# Redesigning a Nanobody Paratope for SecD, One Round at a Time

## The target and its site

The target is the preprotein translocase subunit SecD from Mycobacteriales, possibly a single domain of it. SecD belongs to the machinery that moves proteins across the bacterial membrane.

Target sequence: MTVRPEDVLPDDQSTADFGGTPLRKGTVAAFVRNAQSLEAAREGSPEADELVAALTAAVPQLRAIGVLDVFAPVSPRLRAVVDAAEG

The binder is a nanobody, numbered sequentially along its chain rather than by an antibody scheme.

Starting nanobody: QVQLVESGGGLVQPGGSLRLSCVASGFTGRFLLSNWFRQAPGKEREFVAGVYPSGTLRYYADSVKGRFTVSRDDAKNTVYLQMNSLKPEDTGVYYCKRFPVKRNAWLWGQGTQVTVSS

Folding the sequences together gives this model.
Amino acid sequence: MTVRPEDVLPDDQSTADFGGTPLRKGTVAAFVRNAQSLEAAREGSPEADELVAALTAAVPQLRAIGVLDVFAPVSPRLRAVVDAAEG
Amino acid sequence: QVQLVESGGGLVQPGGSLRLSCVASGFTGRFLLSNWFRQAPGKEREFVAGVYPSGTLRYYADSVKGRFTVSRDDAKNTVYLQMNSLKPEDTGVYYCKRFPVKRNAWLWGQGTQVTVSS
């Protein structure tokens, strides 16, 4: 049996429950955008520092819903963030 | 309370070497990125070098590449900056800036003075 996107998060809702973990619509997309921005940011810049904090804070939620069981970071910088933020 | 304490600064002649240390106290968790910054008199604070966990990913400002080496010993909760071939333009206050993962907030040390002068 397959799962459709609306089976996970109905169109009229902004959050979903993944085995007791609330997940806000757009959480994965925001993580991807922040990760891409980190790759473009200069080390030590205020932009990089803010992105490091945002990505680190999001990792436990991504782990809880199984994203990191299926996908691995390609970027060495992102892998370092994910590995340090054990959730 | 969590503190970052830099040490190893001092007065050295051009061409000399110094090794800076940054020890974290009052905190037992993991640090993600650990960076060194410096501020010369009359200038803005600038990035010098940074290192991620396990030490395999290191970054340097162009002005220090080949002369400075950043490293870390996570068992000792310490980050190092080996500075070789020092120049007068390396003079400044060197700051440690680290990201303790559990706090999810960057911490600054108070800095250590490095003076390169004959």

The site is built largely from helices, with a loop at one edge. Small and greasy residues (Val52, Ala53, Ala80, Val81, Ala84) dominate it, with charge supplied by Glu43, Asp49 and Arg77. In the starting model, CDR1 placed Leu32 on Ala80, Val81 and Ala84. CDR2 reached Glu43, Pro76 and Arg77, while CDR3 covered Asp49, Val52 and their neighbors. Framework residues Phe37 and Phe47 sat against Gly44, with Phe47 also touching Glu43.

The structures and the outcomes below were all computed; nobody measured binding. Each round was compared with the baseline, meaning the leading design at that point.

## CDR2 over Glu43 and Arg77

Round 1 tested the mutation Tyr52Trp in CDR2. It was predicted to boost binding, and it became the new baseline. Tyr52 had hydrogen-bonded to the target's Glu43 and rested on Glu43 and Ala80. Trp52 kept the hydrogen bond and spread over Arg77, Ala80 and Val81, although the binder's Leu32 lost its contact with Ala84. The larger aromatic surface probably suited this mixed polar and greasy patch.

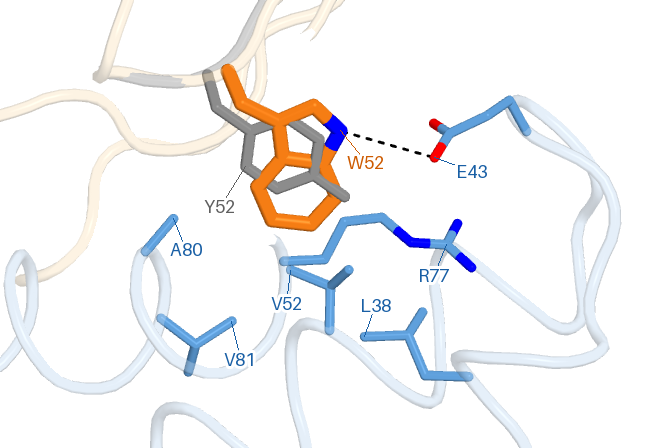
Tyr52Trp in close-up, with the old side chain in gray, the new one in orange and target residues, including Glu43, Arg77, Ala80 and Val81, in blue. Only one of the repeated predictions is pictured each time, with dashes for its possible hydrogen bonds; a bond that most other predictions lack is treated as absent in the text.

Round 2 tested Tyr59Ile, also in CDR2. The prediction showed essentially no change, so the baseline stayed. Tyr59 had touched the target's Glu43 and Arg77, while Ile59 kept only Glu43. Nearby, the binder's Pro53 gained contact with Ala80 as Trp52 lost Val81. These small gains and losses may have offset one another.

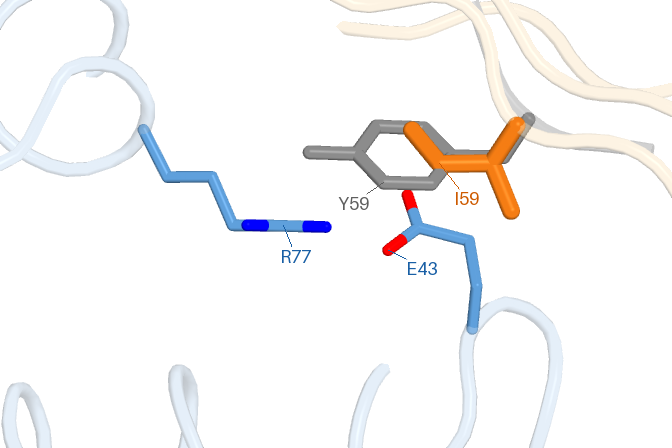
Tyr59Ile in close-up, beside target residues Glu43 and Arg77.

Round 3 tested Leu57Phe, at another CDR2 position. It came out behind in the prediction, and the baseline was kept. Leu57 had nestled against the target's Pro76 and Arg77; Phe57 held on to Pro76 but lost Arg77. The bulkier, rigid ring was probably a poorer match for this spot than leucine.

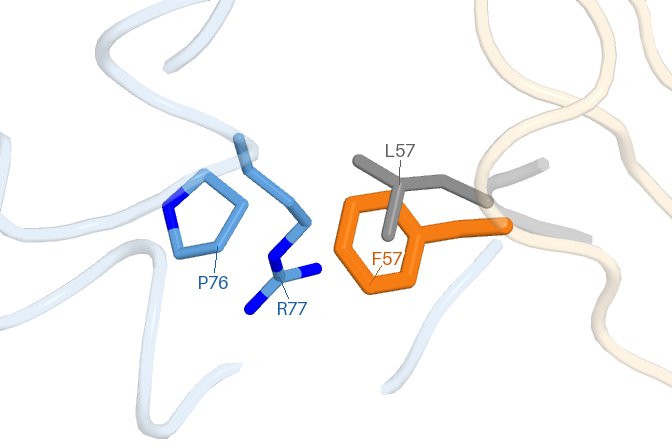
Leu57Phe in close-up, beside target residues Pro76 and Arg77.

## CDR3 and its neighbors in CDR1 and CDR2

Round 4 tested two CDR3 mutations together, Phe99Tyr and Val101Met. The pair was predicted to diminish binding severely, so the baseline stood. Yet the listed contacts did not move: residue 99 still met the target's Val52, Ala53 and Thr56, and residue 101 still met Ala84. The contacts therefore do not explain the drop, and the round cannot say which mutation mattered more.

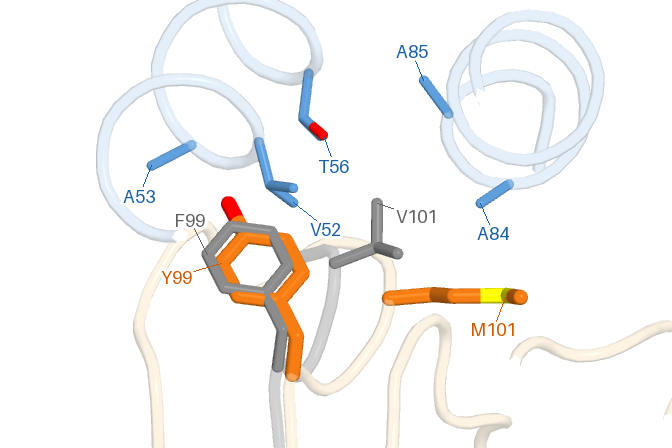
Phe99Tyr and Val101Met in close-up, beside target residues Val52, Ala53, Thr56, Ala84 and Ala85.

Round 5 tested Leu33Ile in CDR1 with Pro53Asp in CDR2. The pair came out ahead in the prediction and became the new baseline. Leu33 had only grazed the target's Glu43, whereas Ile33 settled against Val52, a sensible greasy pairing. Pro53 had made slight contact with Ala80, and Asp53 made no steady contact at all. Trp52 also regained its contact with Glu43. Credit has to be shared, since neither mutation was tested alone here.

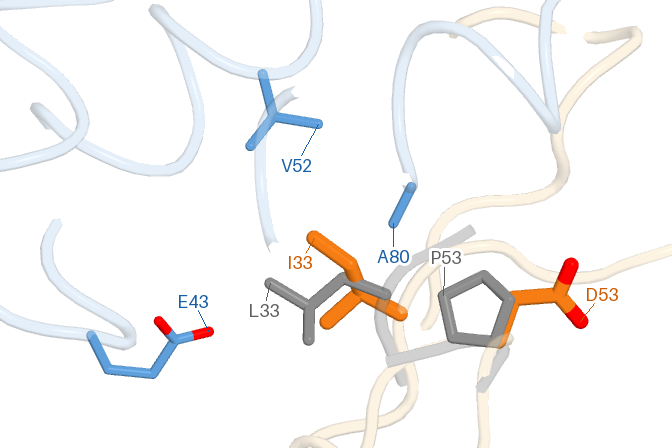
Leu33Ile and Pro53Asp in close-up, beside target residues Glu43, Val52 and Ala80.

Round 6 tested Leu57Glu in CDR2 with Trp106Lys in CDR3. The double mutant was expected to be a far weaker binder, and the baseline was retained. Leu57 had covered the target's Pro76 and Arg77. Trp106 had hydrogen-bonded through its side chain to the backbone of Asp49 while lying over Asp49 and Val52. Neither replacement could be placed reliably in the model. Swapping two greasy side chains for charged ones probably cost buried contact, but the shares cannot be separated.

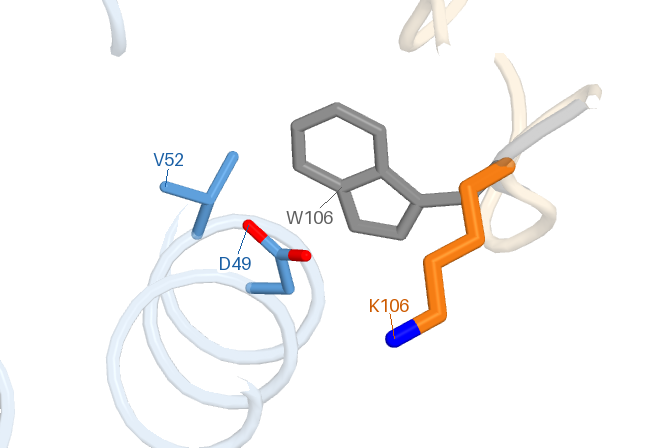
Trp106Lys in close-up, laid onto the earlier design's pose, beside target residues Asp49 and Val52.

Round 7 tested Ile33Leu in CDR1 with Val101Thr in CDR3. Binding was predicted to diminish, and the baseline held. Ile33 had rested firmly on the target's Val52, but Leu33 made only light contact with it. Thr101 kept valine's contact with Ala84 while bringing a polar hydroxyl to a greasy neighbor. Either change could have contributed.

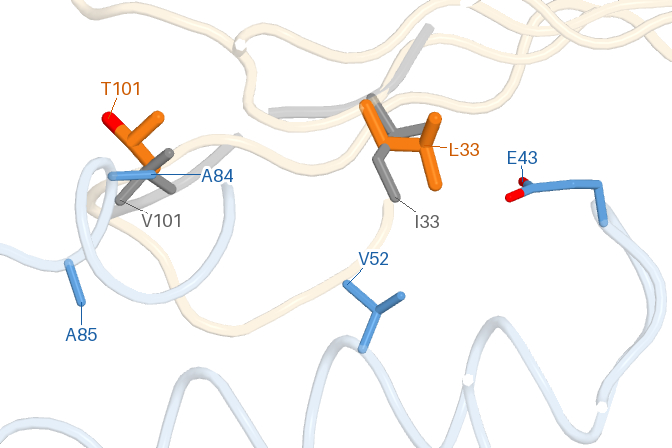
Ile33Leu and Val101Thr in close-up, beside target residues Glu43, Val52, Ala84 and Ala85.

## Around the CDR2 loop again

Round 8 tested Asp53Leu in CDR2. The prediction put it level with the baseline, which was left in place. Asp53 had no steady contact with the target, and Leu53 managed only a faint one with Ala84. With so little touching the target either way, a flat result is unsurprising.

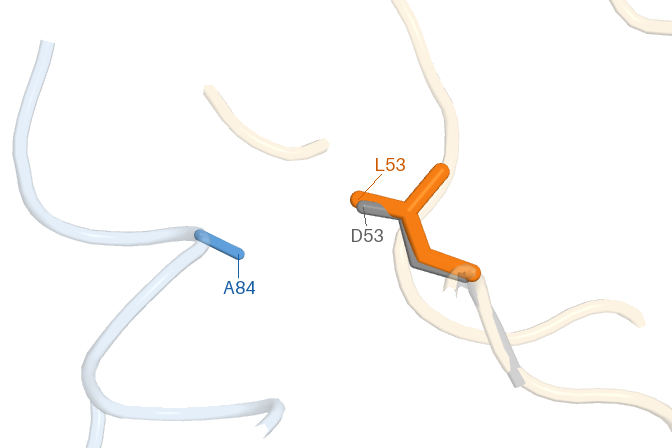
Asp53Leu in close-up, beside target residue Ala84.

Round 9 tested Trp52Phe in CDR2. It came out far behind in the prediction, so the baseline remained. Trp52 had hydrogen-bonded to the target's Glu43 and touched Val52, Arg77, Ala80 and Val81. Phe52 still met Glu43, Arg77 and Ala80, but it lost the hydrogen bond and both valines. Phenylalanine's side chain cannot form such a bond, which likely hurt beside a charged glutamate.

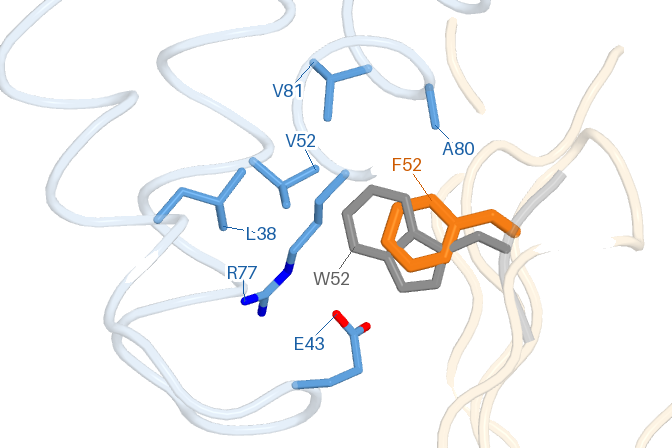
Trp52Phe in close-up, beside target residues including Glu43, Val52, Arg77, Ala80 and Val81.

Round 10 tested Leu57Arg in CDR2. It was expected to be a weaker binder, and the baseline was unchanged. Leu57 had touched both Pro76 and Arg77 on the target, while Arg57 kept only Pro76. As with phenylalanine here, contact with Arg77 disappeared, and losing leucine's compact, greasy fit probably explains the decline.

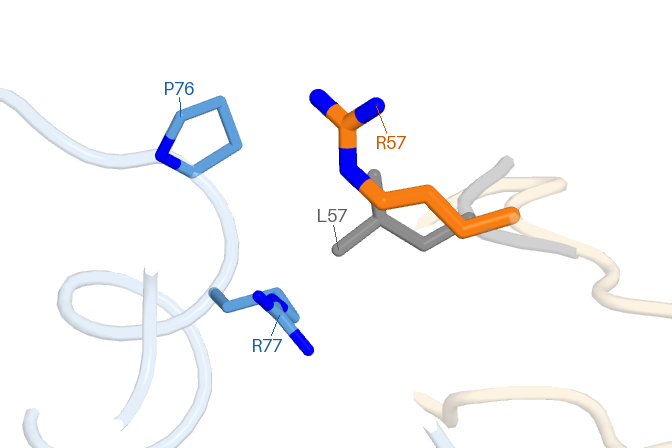
Leu57Arg in close-up, beside target residues Pro76 and Arg77.

## The CDR1 anchor and the CDR3 loop

Round 11 tested Leu32Gln in CDR1. Predicted binding fell steeply, and the baseline stayed put. Leu32 had sat on the target's Ala80 and Val81, but the model could not settle Gln32 into a dependable position. A polar amide was probably a poor substitute for leucine on this greasy surface.

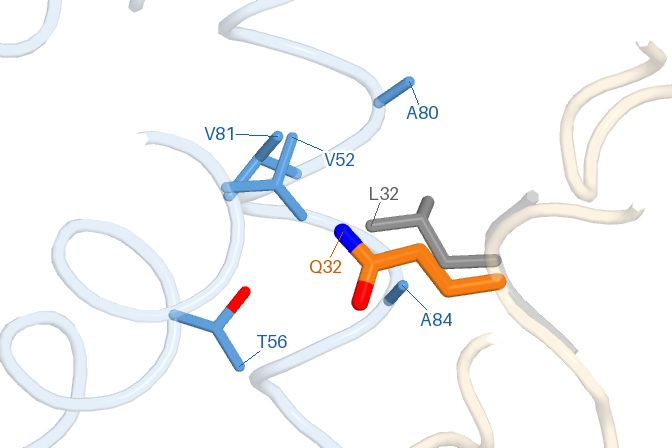
Leu32Gln in close-up, beside target residues Val52, Thr56, Ala80, Val81 and Ala84.

Round 12 tested Trp106Tyr in CDR3. It came out behind in the prediction, leaving the baseline as it was. Trp106 had hydrogen-bonded to the backbone of the target's Asp49 and covered Asp49 and Val52. Tyr106 still hydrogen-bonded to Asp49 but lost Val52. The binder's Asn104 gained a hydrogen bond to Ala53's backbone and contact with that residue, apparently without making up the difference. The smaller ring probably covered too little greasy surface.

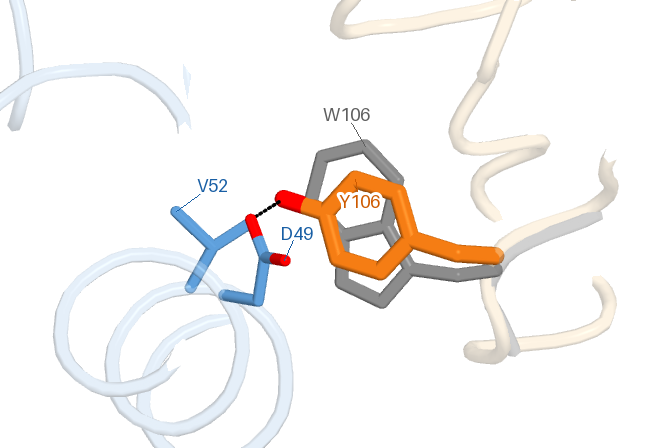
Trp106Tyr in close-up, beside target residues Asp49 and Val52.

Round 13 tested Pro100Leu in CDR3. This one was predicted to boost binding, and it became the new baseline. Neither Pro100 nor Leu100 had steady contact with the target, so any benefit must have been indirect. The one recorded gain was Asn104 resting on the target's Ala53. Leucine lacks proline's rigid ring, which may have let the loop settle differently, but the contacts do not prove it.

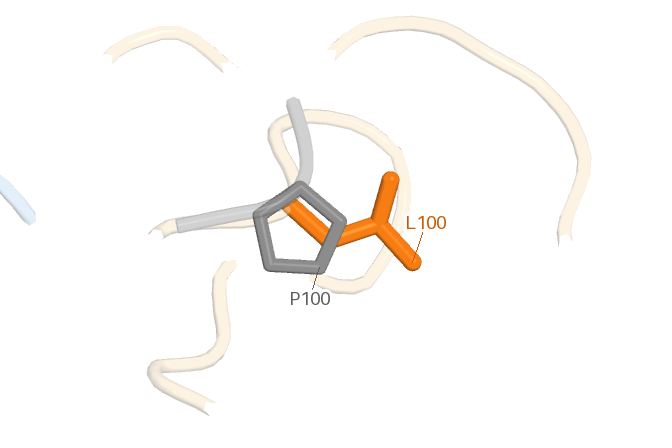
Pro100Leu in close-up, with no target residue near enough to be drawn.

Round 14 tested Leu32Trp in CDR1. It was expected to be a much weaker binder, and the baseline was kept. Leu32 had covered the target's Ala80, Val81 and Ala84; Trp32 kept all three and added Val52. Meanwhile, Trp52 lost its hydrogen bond to Glu43. The added bulk may have disturbed its surroundings, so more contact at one position did not mean a better interface.

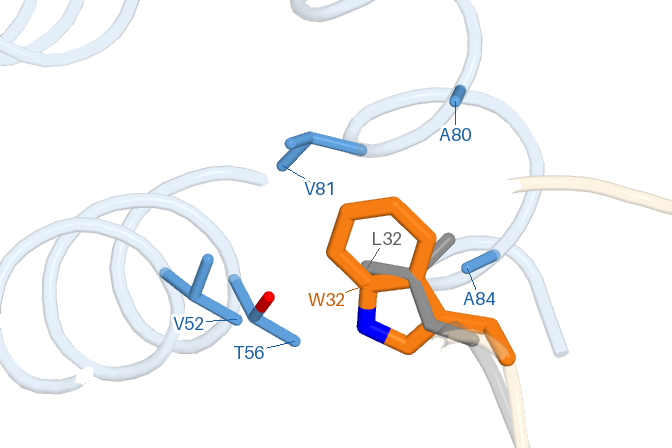
Leu32Trp in close-up, beside target residues Val52, Thr56, Ala80, Val81 and Ala84.

Round 15 tested Trp106Arg in CDR3. The prediction placed it far behind, and the baseline survived. Trp106's hydrogen bond to Asp49's backbone and its cover over Asp49 and Val52 had no dependable replacement, because Arg106 could not be positioned with confidence. Arginine's positive charge might look attractive near Asp49, but it probably could not replace the broad aromatic surface.

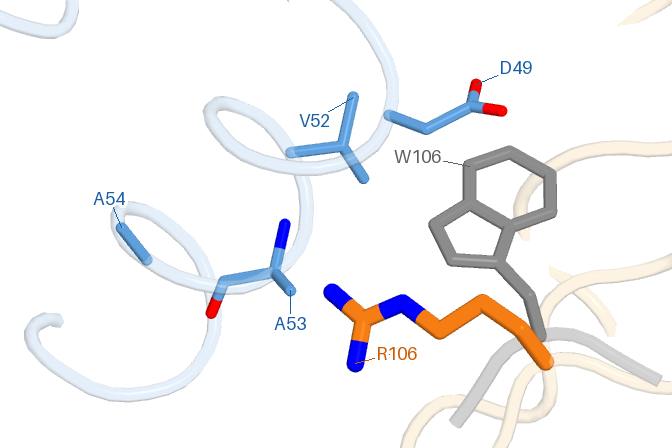
Trp106Arg in close-up, laid onto the earlier design's pose, beside target residues Asp49, Val52, Ala53 and Ala54.

Round 16 tested two CDR3 mutations, Lys97Met and Asn104Lys. Together they were predicted to diminish binding heavily, and the baseline was retained. Lys97 had formed a salt bridge with the target's Asp49, and Asn104 had touched Ala53. Neither new side chain found a reliable position. Uncharged methionine cannot form that salt bridge, a likely part of the loss, though the effect of Asn104Lys cannot be separated.

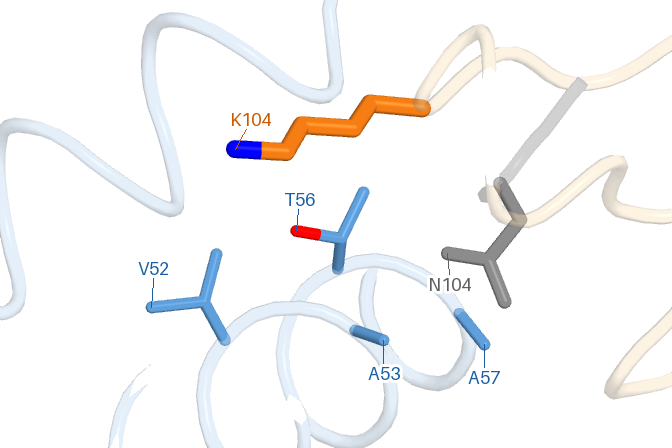
Asn104Lys in close-up, beside target residues Val52, Ala53, Thr56 and Ala57.

## Quiet CDR2 and the CDR1 contact with Val52

Round 17 tested Thr56Ser in CDR2. No real change was predicted, so the baseline stayed. Neither the binder's Thr56 nor Ser56 made steady contact with the target, and both carry a small hydroxyl-bearing side chain, which fits the flat result.

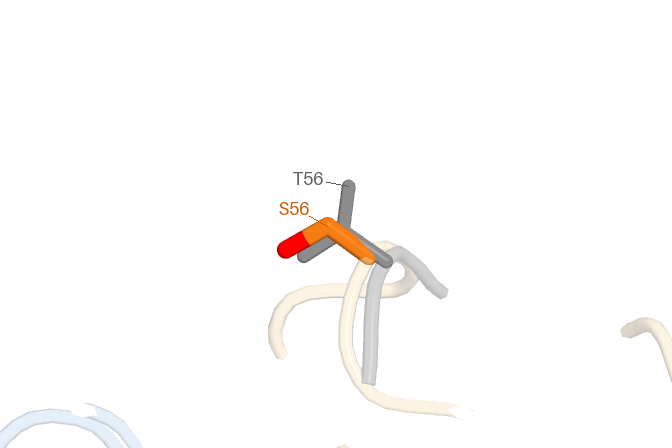
Thr56Ser in close-up, with no target residue near enough to be drawn.

Round 18 tested Ile33Val in CDR1. The prediction came out about even, and the baseline was not replaced. Ile33 had rested on the target's Val52, while the slightly smaller Val33 made light contact with Glu43 and Val52. Both are greasy and similar in shape, which probably kept the difference small.

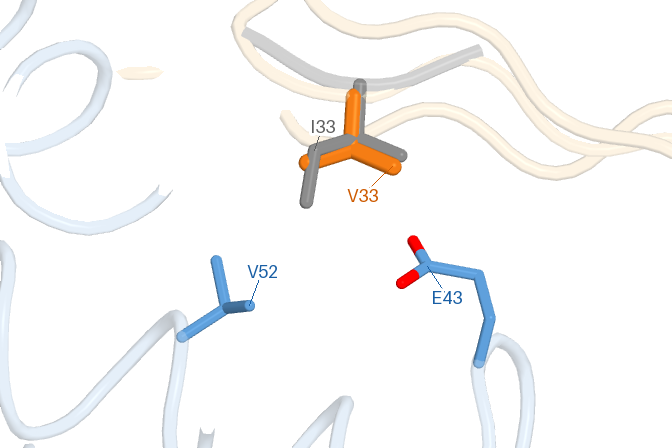
Ile33Val in close-up, beside target residues Glu43 and Val52.

## The resulting design

The overall best was the baseline set in round 13, carrying Tyr52Trp, Leu33Ile, Pro53Asp and Pro100Leu. It was predicted to bind far better than the starting nanobody, and its interface was modelled with confidence.

Final nanobody: QVQLVESGGGLVQPGGSLRLSCVASGFTGRFLISNWFRQAPGKEREFVAGVWDSGTLRYYADSVKGRFTVSRDDAKNTVYLQMNSLKPEDTGVYYCKRFLVKRNAWLWGQGTQVTVSS

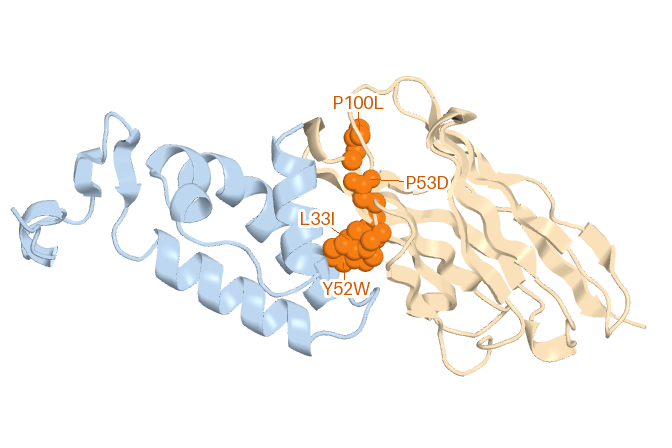
The whole final complex, with the target in pale blue, the nanobody in pale orange and the side chains that differ from the start as orange spheres.

## What this target wants from a binder

The predictions favor a greasy core with a few well-placed polar contacts. Position 52 wants a large aromatic that can also hydrogen-bond to the target's Glu43: tryptophan came out ahead of tyrosine, and phenylalanine fell far behind tryptophan. Position 106 also favors tryptophan, over both Asp49 and Val52. Tyrosine was weaker there, arginine much weaker, and lysine failed in a pair.

Leucine is favored at position 32, against Ala80, Val81 and Ala84, where both polar glutamine and bulky tryptophan were costly. Leucine also suits position 57, beside Pro76 and Arg77; phenylalanine and arginine did worse, and glutamate appeared only in a losing pair. Position 33 seems to accept isoleucine or valine near Val52, while the case against leucine is clouded by its partner mutations.

Lys97 opposite Asp49 looks worth keeping, as do Phe99 and Val101 on their greasy patches, but changes at all three were tested only in pairs. Asn104 carries the same doubt. Positions 53, 56 and 59 look more forgiving, at least for the swaps tried. Position 100 shows that a residue without steady target contact can still matter. What to avoid, on these predictions, is putting polar or charged side chains in place of the greasy anchors, or adding bulk simply to gain contacts.